# Substitutions in a nanobody designed against a Nitrospirota peptidase S24/S26A/S26B/S26C domain-containing protein

Target sequence: MLLRTPPIKPERLGKANYFALRVRGDSMIGAGINEDDHVIVQQQETARNGDIVVALLGDETTVKFLRISGKELFLEAANPAYPPIPFTAKAHEPKILGRVVGLYRSIP

Starting nanobody, numbered sequentially along the chain: DVQLVESGGGLVHPGGSLRLSCAASGRTSIIKIMGWFRQAPGKDREFVAAIRWSDGSTYYADSVQGRFTISRDNDKNSVYLQMNSLKPEDTAVYYCAADSDALLVLNDEYFDYWGRGTQVTVSS

The two are predicted to dock like this:
Amino acid sequence: MLLRTPPIKPERLGKANYFALRVRGDSMIGAGINEDDHVIVQQQETARNGDIVVALLGDETTVKFLRISGKELFLEAANPAYPPIPFTAKAHEPKILGRVVGLYRSIP
Amino acid sequence: DVQLVESGGGLVHPGGSLRLSCAASGRTSIIKIMGWFRQAPGKDREFVAAIRWSDGSTYYADSVQGRFTISRDNDKNSVYLQMNSLKPEDTAVYYCAADSDALLVLNDEYFDYWGRGTQVTVSS
Repeated sequence: MLLRTPPIKPERLGKANYFALRVRGDSMIGAGINEDDHVIVQQQETARNGDIVVALLGDETTVKFLRISGKELFLEAANPAYPPIPFTAKAHEPKILGRVVGLYRSIP
Repeated sequence: DVQLVESGGGLVHPGGSLRLSCAASGRTSIIKIMGWFRQAPGKDREFVAAIRWSDGSTYYADSVQGRFTISRDNDKNSVYLQMNSLKPEDTAVYYCAADSDALLVLNDEYFDYWGRGTQVTVSS
């Protein structure tokens, strides 16, 4: 599960604002996103099926795939140890905070 | 239920303009998002533009940004798509779509309500 780091001030780059979040946990390792990576997030309220999104569920922030199955939405990990999370307006008061567009990883 | 009726399609030369309209009727109080999709022959239906009803925020596909403008008329439960600087690749059937969920998922399968579509042809 990704925990929200203290906010890095969003920076405008071209037409969009971006911020970075440090990854904590292993739910996205199947997508090549490892613990302690920083994901680069384009700040936006929109998403499409298959995007890796930063989503707010109640008071928790997570990084997952957005998946559509018929009329239903799910947040899906890239790790079989984590079950899909329903992502509906009524169930969790969900918000999309942005779309992951890149990552960086420090090499010691 | 919600019914959507498009109008304003037609034939136009490249560089020209058209204005599409979509009127909603029925249970319109449940509408949270309205917008437009388009489908060219042999292609998947793709998002064009949307407007969130609560605050009027607008969203555009990259391919139309700066050329198309979505707007609304709350009194008539209608949205409009002003299409400027039209190109042959804008040729498609344009569908009005609406949804009762405030989440901005831009995939066509997420939207509950659809019009029958209106043809736009950009040809010399």

All structures and binding changes were computational predictions, and none was confirmed by measurement.

## Leu104→Tyr and Asn107→Tyr

In the binder's CDR3, Leu104 lay against target Glu45 and Thr46 and shared a backbone hydrogen bond with Ala47. Binder Asn107 contacted target Arg48, Asn49 and Ile68 and hydrogen-bonded to the Asn49 backbone. Replacing both with tyrosine was predicted to be highly unfavorable for binding. No reliable placement emerged, and either ring may have been too bulky.

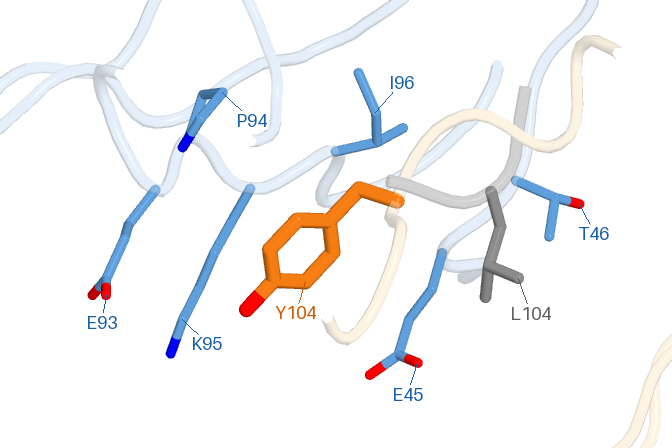
Leu104→Tyr near target Glu45, Thr46 and Pro94, with the old side chain gray, the new one orange and target residues blue. Here and below, any dashes link polar atoms that lie close in one sampled model; a bond that most other predictions lack is treated as absent in the text.

## Asn107→Thr

This candidate changed only the asparagine bonded to the target's Asn49 backbone. Its modelled interaction was weaker than that of the template, still the starting design. Its position on the target was uncertain. Threonine, though polar, is shorter and probably could not reproduce the amide's hydrogen bond.

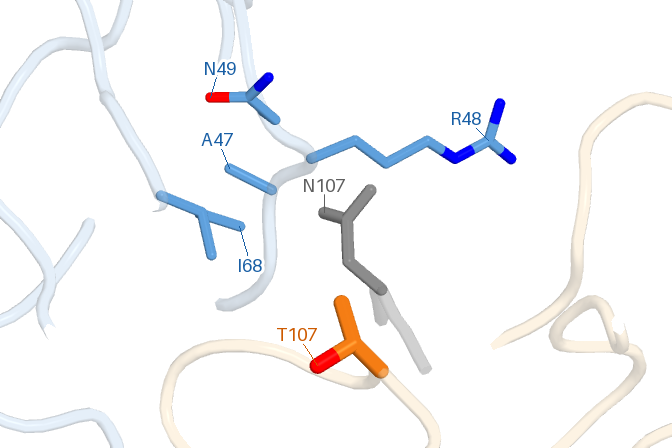
Asn107→Thr beside target Arg48, Asn49 and Ile68.

## Leu104→Phe and Phe111→Leu

Both substitutions lay in CDR3, where Leu104 rested on target Glu45 and Thr46 and Phe111 grazed target Lys71. The candidate greatly underperformed the template in the prediction. No dependable complex was obtained. A ring may have fitted position 104 poorly, although the second substitution could also have contributed.

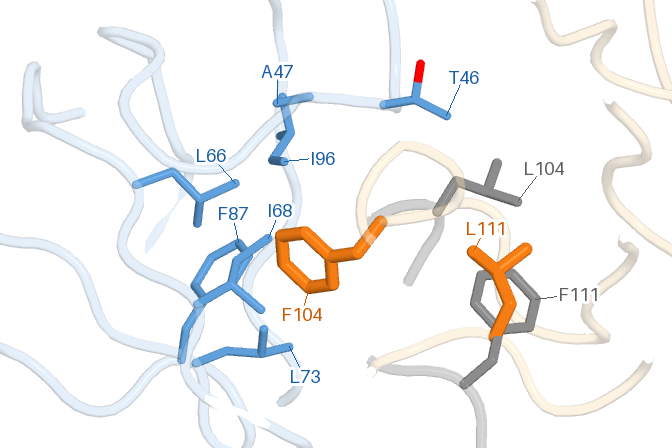
Leu104→Phe and Phe111→Leu with target Thr46, Ala47, Ile68 and Leu73.

## Leu106→His and Glu109→Ile

Binder Leu106 contacted target Thr46 and Arg48 and made a second backbone hydrogen bond with Ala47, while binder Glu109 leaned on target Ile68. The mutant was expected to bind far less avidly than the template. Its binding mode was unresolved. Histidine may have matched the nonpolar parts of Thr46 and Arg48 poorly, but neither substitution was tested alone.

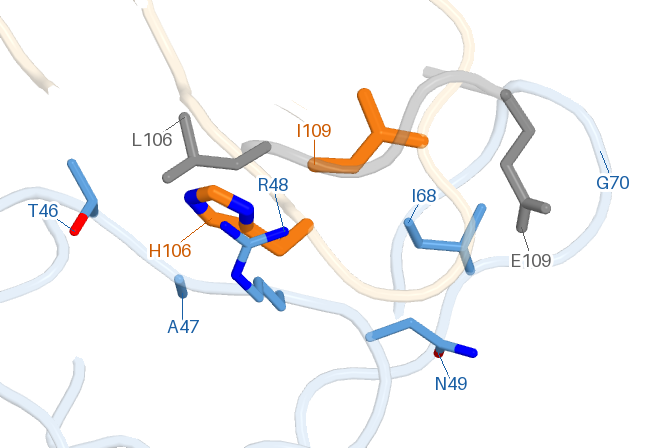
Leu106→His and Glu109→Ile laid onto the earlier design's pose, near target Thr46, Arg48 and Ile68.

## Tyr59→Leu

Binder Tyr59, in CDR2, rested against target Thr46. Leucine here was predicted to be strongly unfavorable for binding. The candidate could not be placed reliably, suggesting that hydrophobicity alone did not replace tyrosine's flat ring and hydroxyl.

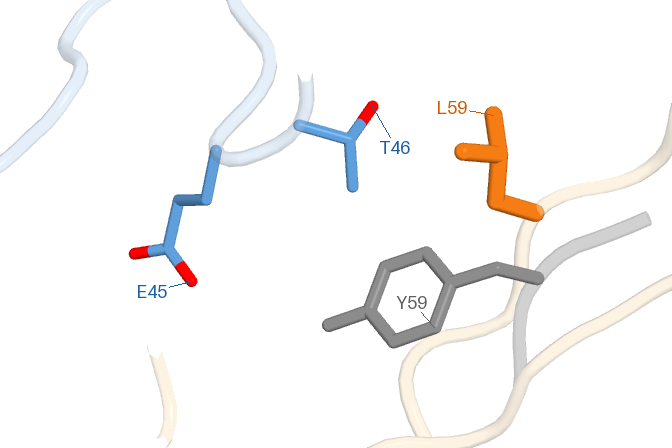
Tyr59→Leu beside target Glu45 and Thr46.

## Tyr59→Thr and Asp112→Tyr

These substitutions removed the binder's ring on target Thr46 and a CDR3 carboxylate that formed a salt bridge with target Lys71. The computed interaction was much weaker than the template's. No trustworthy arrangement was found. Given the leucine result, losing Tyr59 may have been enough, leaving the effect of Tyr112 unknown.

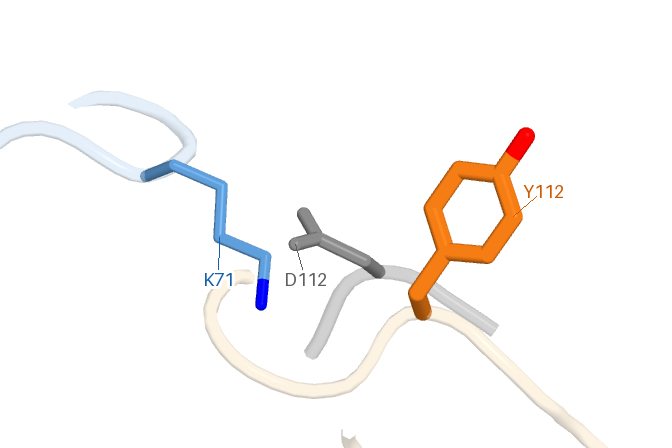
Asp112→Tyr beside target Lys71.

## Val105→Ile

Binder Val105, in CDR3, sat on a hydrophobic patch formed by target strand residues Leu66, Ile68 and Leu73. The isoleucine candidate outperformed the template in the prediction and replaced it. Ile105 contacted Ile68 and Leu73 but not Leu66, and binder Tyr110 gained contact with target Lys71. One extra carbon, with β-branching preserved, may have settled the loop better on this patch.

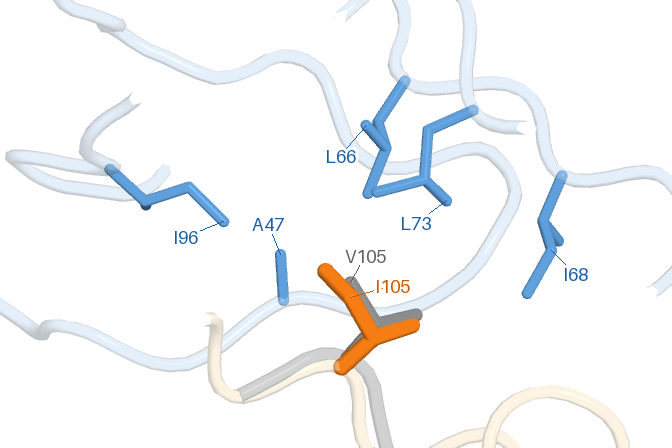
Val105→Ile among target Leu66, Ile68 and Leu73.

## Arg52→Gly and Tyr110→Ile

Binder Arg52, in CDR2, formed a salt bridge with target Glu45. Binder Tyr110, in CDR3, covered target Lys71 and Leu73, with a backbone hydrogen bond to Lys71. The mutant was expected to bind much less avidly than the template. Its orientation was undetermined. Losing the charge pair, the broad aromatic surface or both could have been responsible.

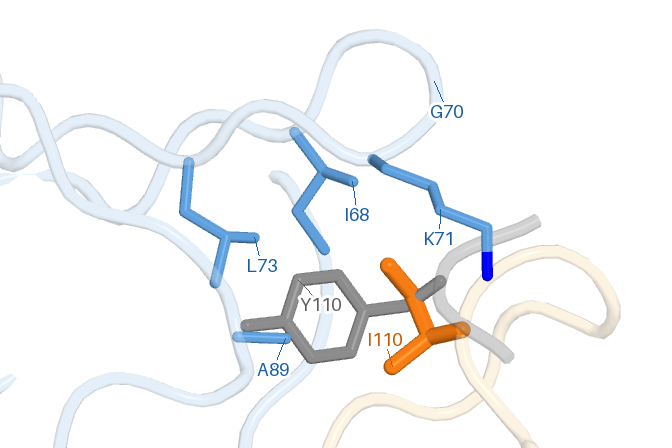
Tyr110→Ile near target Ile68, Lys71 and Leu73.

## Leu104→Thr and Asn107→Ser

Small hydroxyl side chains replaced the binder leucine on target Glu45 and Thr46 and the asparagine bonded to target Asn49. The pair was predicted to be very unfavorable for binding. No credible complex resulted. Serine probably shared threonine's lack of reach at 107, and Thr104 may have offered too little nonpolar surface.

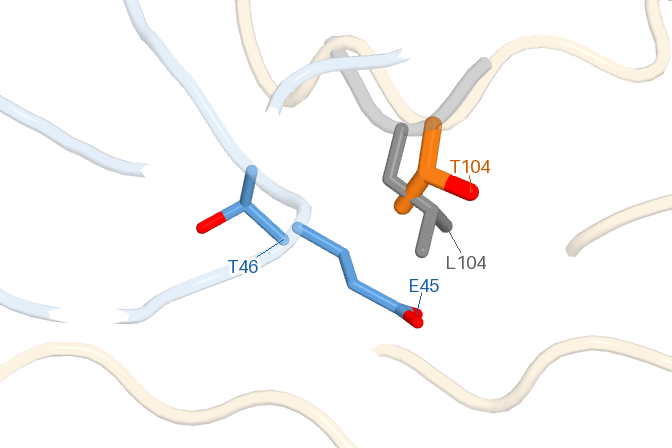
Leu104→Thr beside target Glu45 and Thr46.

## Leu104→Ile and Phe111→Trp

Binder Leu104 still contacted target Glu45 and Thr46, whereas Phe111 had no persistent partner. With both substitutions, the modelled interaction was stronger than the template's, and both were carried forward. Ile104 kept the Thr46 contact and the Ala47 backbone bond but lost Glu45, and Trp111 brushed target Lys71. Preserving aliphatic size at 104 probably suited the site, but the contacts did not explain the gain or assign it to either substitution.

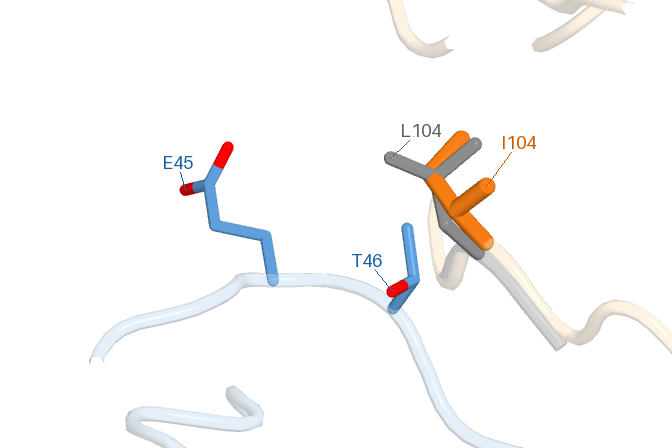
Leu104→Ile beside target Glu45 and Thr46.

## Asp99→Asn

In this template, CDR3 residue Asp99 formed a salt bridge with target Lys71. The binder bearing the neutral amide was predicted to outperform the template and succeeded it. Asn99 made no lasting target contact, so the contacts offered no explanation. The charge pair appeared dispensable, perhaps because binder Asp112 could also pair with Lys71.

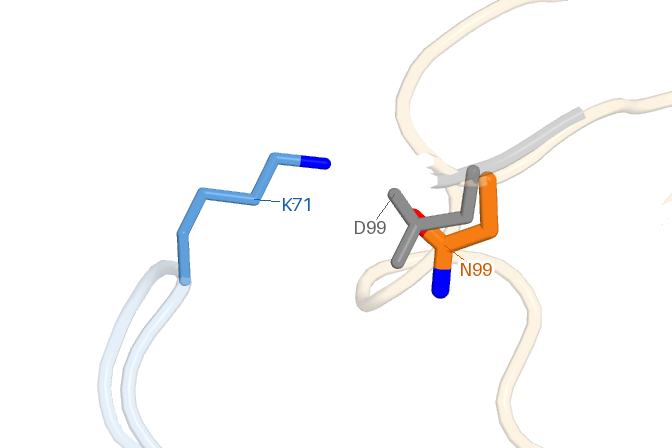
Asp99→Asn near target Lys71.

## Tyr59→Asn and Leu106→Phe

Binder Tyr59 now hydrogen-bonded to target Glu45 and lay against both Glu45 and Thr46, while Leu106 contacted target Thr46 and Arg48. The mutant was expected to bind far less avidly than the template. Asn59 reached only Thr46. Phe106 kept leucine's contacts, including the Ala47 backbone bond, but binder Asn107 lost contact with Arg48. The missing Glu45 interactions or crowding by the new ring may have caused the decline.

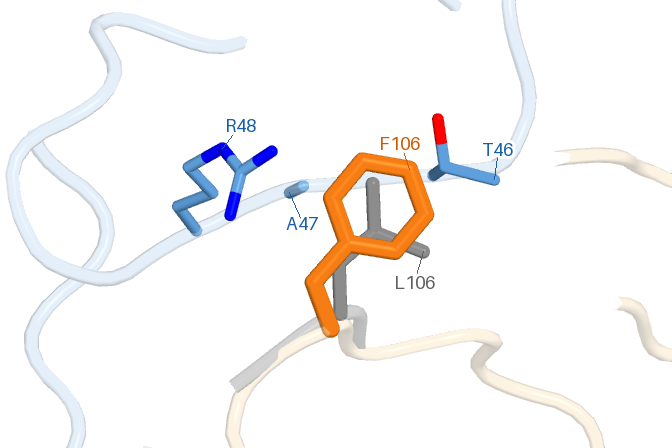
Leu106→Phe beside target Thr46, Ala47 and Arg48.

## Tyr59→His and Asn107→Ile

This candidate altered two hydrogen-bonding binder residues, Tyr59 at target Glu45 and Asn107 at target Asn49. The combination was computed to be highly unfavorable for binding. Placement was unreliable. Histidine may have been too short to reach Glu45, and isoleucine's side chain cannot form hydrogen bonds.

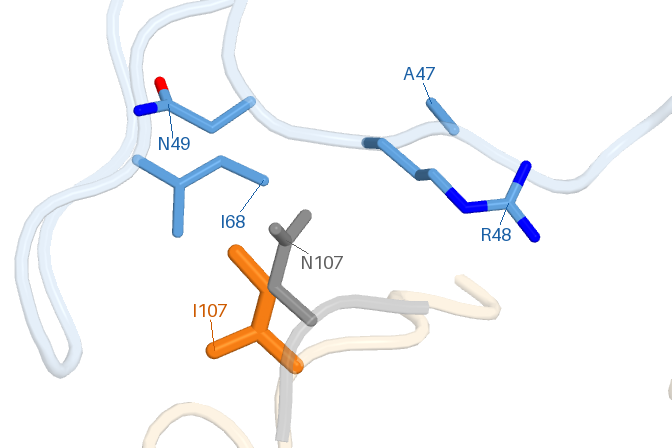
Asn107→Ile beside target Arg48, Asn49 and Ile68.

## Ile105→Met and Leu106→Phe

In the template, Ile105 rested on target Leu73, and Leu106 on target Thr46 and Arg48. The doubly substituted binder formed a much weaker predicted interaction. No well-defined complex emerged. Flexible methionine and bulky phenylalanine may have disturbed the segment bonded to target Ala47, though their effects were not separated.

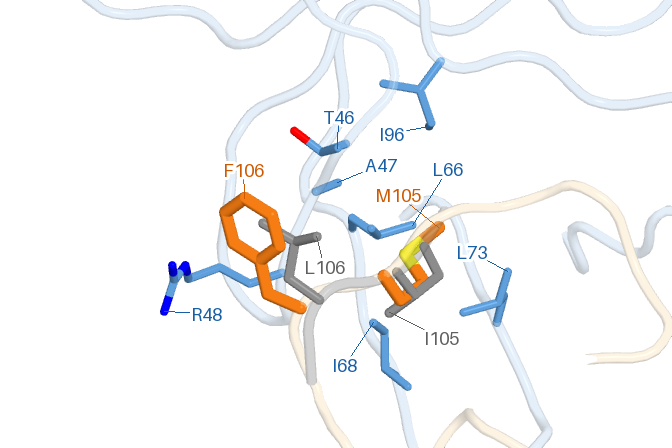
Ile105→Met and Leu106→Phe near target Thr46, Arg48, Ile68 and Leu73.

## Leu103→Lys and Asn107→Tyr

Binder Leu103, in CDR3, contacted target Phe87, Pro94 and Ile96, and Asn107 remained bonded to target Asn49. The candidate fell far short of the template in the prediction. It could not be positioned with confidence. A charge probably suited the hydrophobic surroundings of 103 poorly, but losing Asn107 had already proved costly alone.

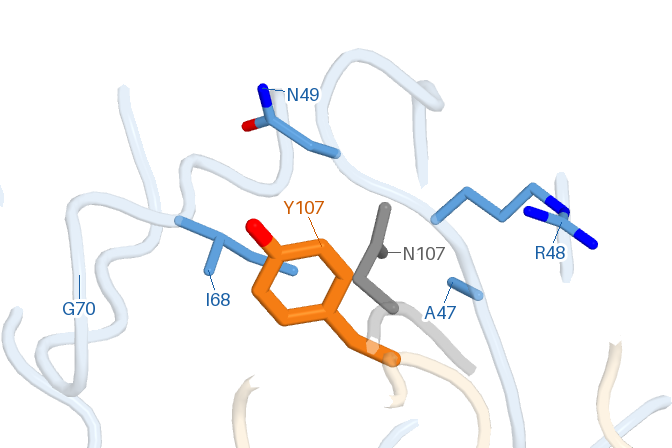
Asn107→Tyr near target Arg48, Asn49 and Ile68.

## Arg52→Lys and Asp112→Ser

Binder Arg52 and Asp112 formed salt bridges with target Glu45 and Lys71, respectively. The mutant was expected to bind more avidly than the template and took its place. Lys52 preserved its bridge, while Ser112 only skimmed Lys71. Binder Ile104, Glu109 and Tyr110 gained contacts with target Glu45, Ile68 and Glu72, respectively, and Leu103 lost target Phe87. A small repositioning of CDR3 may have helped, although neither substitution could be credited alone.

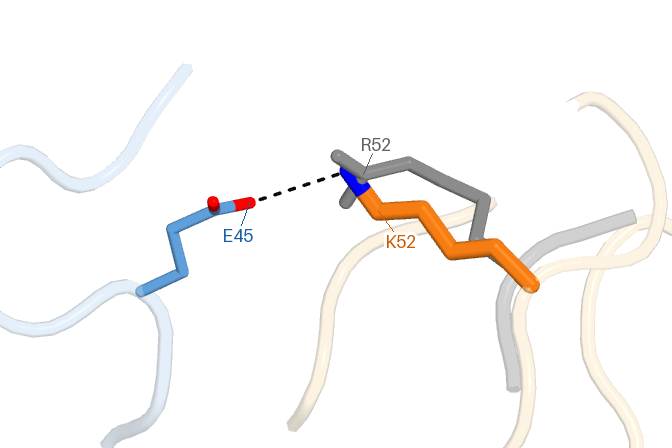
Arg52→Lys beside target Glu45.

## Leu103→Phe and Asn107→Ile

Binder Leu103 now touched only target Pro94, while Asn107 retained its contacts with target Arg48, Asn49 and Ile68. The two substitutions were predicted to be strongly unfavorable for binding. The binding mode was uncertain. Loss of the asparagine's hydrogen bond was again a plausible cause, obscuring any effect of Phe103.

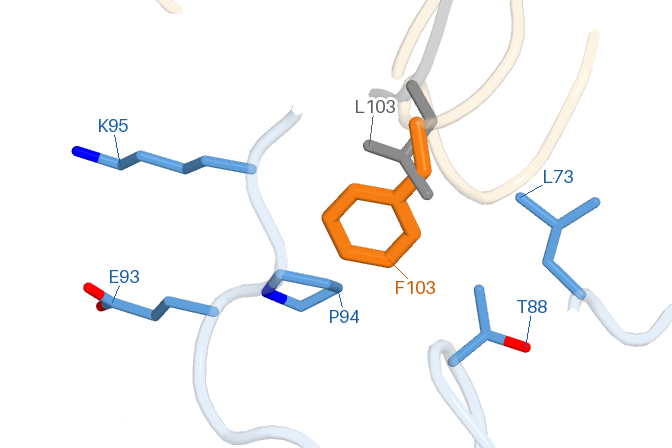
Leu103→Phe laid onto the earlier design's pose, near target Leu73, Pro94 and Lys95.

## Final design and target preferences

The best design combined Arg52→Lys, Asp99→Asn, Leu104→Ile, Val105→Ile, Phe111→Trp and Asp112→Ser. Its interface was modelled with confidence, and its predicted binding far exceeded that of the starting nanobody.

Final sequence: DVQLVESGGGLVHPGGSLRLSCAASGRTSIIKIMGWFRQAPGKDREFVAAIKWSDGSTYYADSVQGRFTISRDNDKNSVYLQMNSLKPEDTAVYYCAANSDALIILNDEYWSYWGRGTQVTVSS

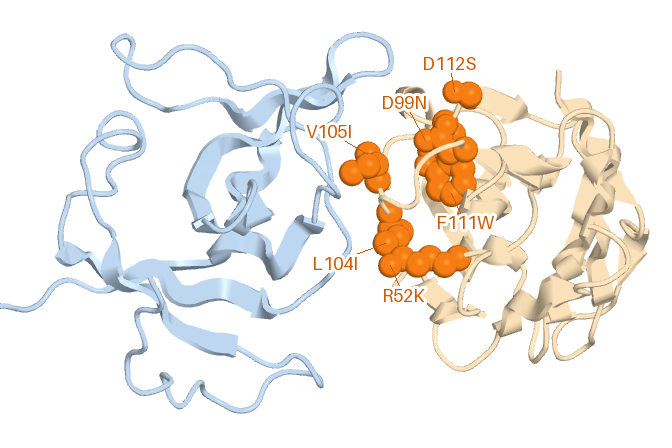
The final complex, with the target pale blue, the binder pale orange and side chains differing from the start as orange spheres.

The predictions favored a CDR3 held against the target's Glu45–Asn49 loop by backbone hydrogen bonds from binder positions 104 and 106 to Ala47. Medium-sized aliphatic side chains suited this stretch: leucine at 103 on target Pro94, isoleucine at 104 on Glu45 and Thr46, isoleucine at 105 on Leu73, and leucine at 106 on Thr46 and Arg48. Binder Asn107 supplied an amide for the Asn49 backbone, while CDR2 offered a positive charge at 52 for Glu45 and tyrosine at 59 for Glu45 and Thr46.

Further along CDR3, Tyr110 covered target Ile68, Lys71, Glu72 and Leu73, and Glu109 and Trp111 made backbone hydrogen bonds with Lys71. Salt bridges from binder positions 99 and 112 to that lysine appeared unnecessary.

The predictions argued most directly against replacing Tyr59 or Asn107, since every such candidate fared worse, including a single substitution at each. Rings at 104 or 106, threonine at 104, methionine at 105, lysine at 103 and removal of the charge at 52 or the ring at 110 also appeared best avoided, although that evidence came only from paired substitutions.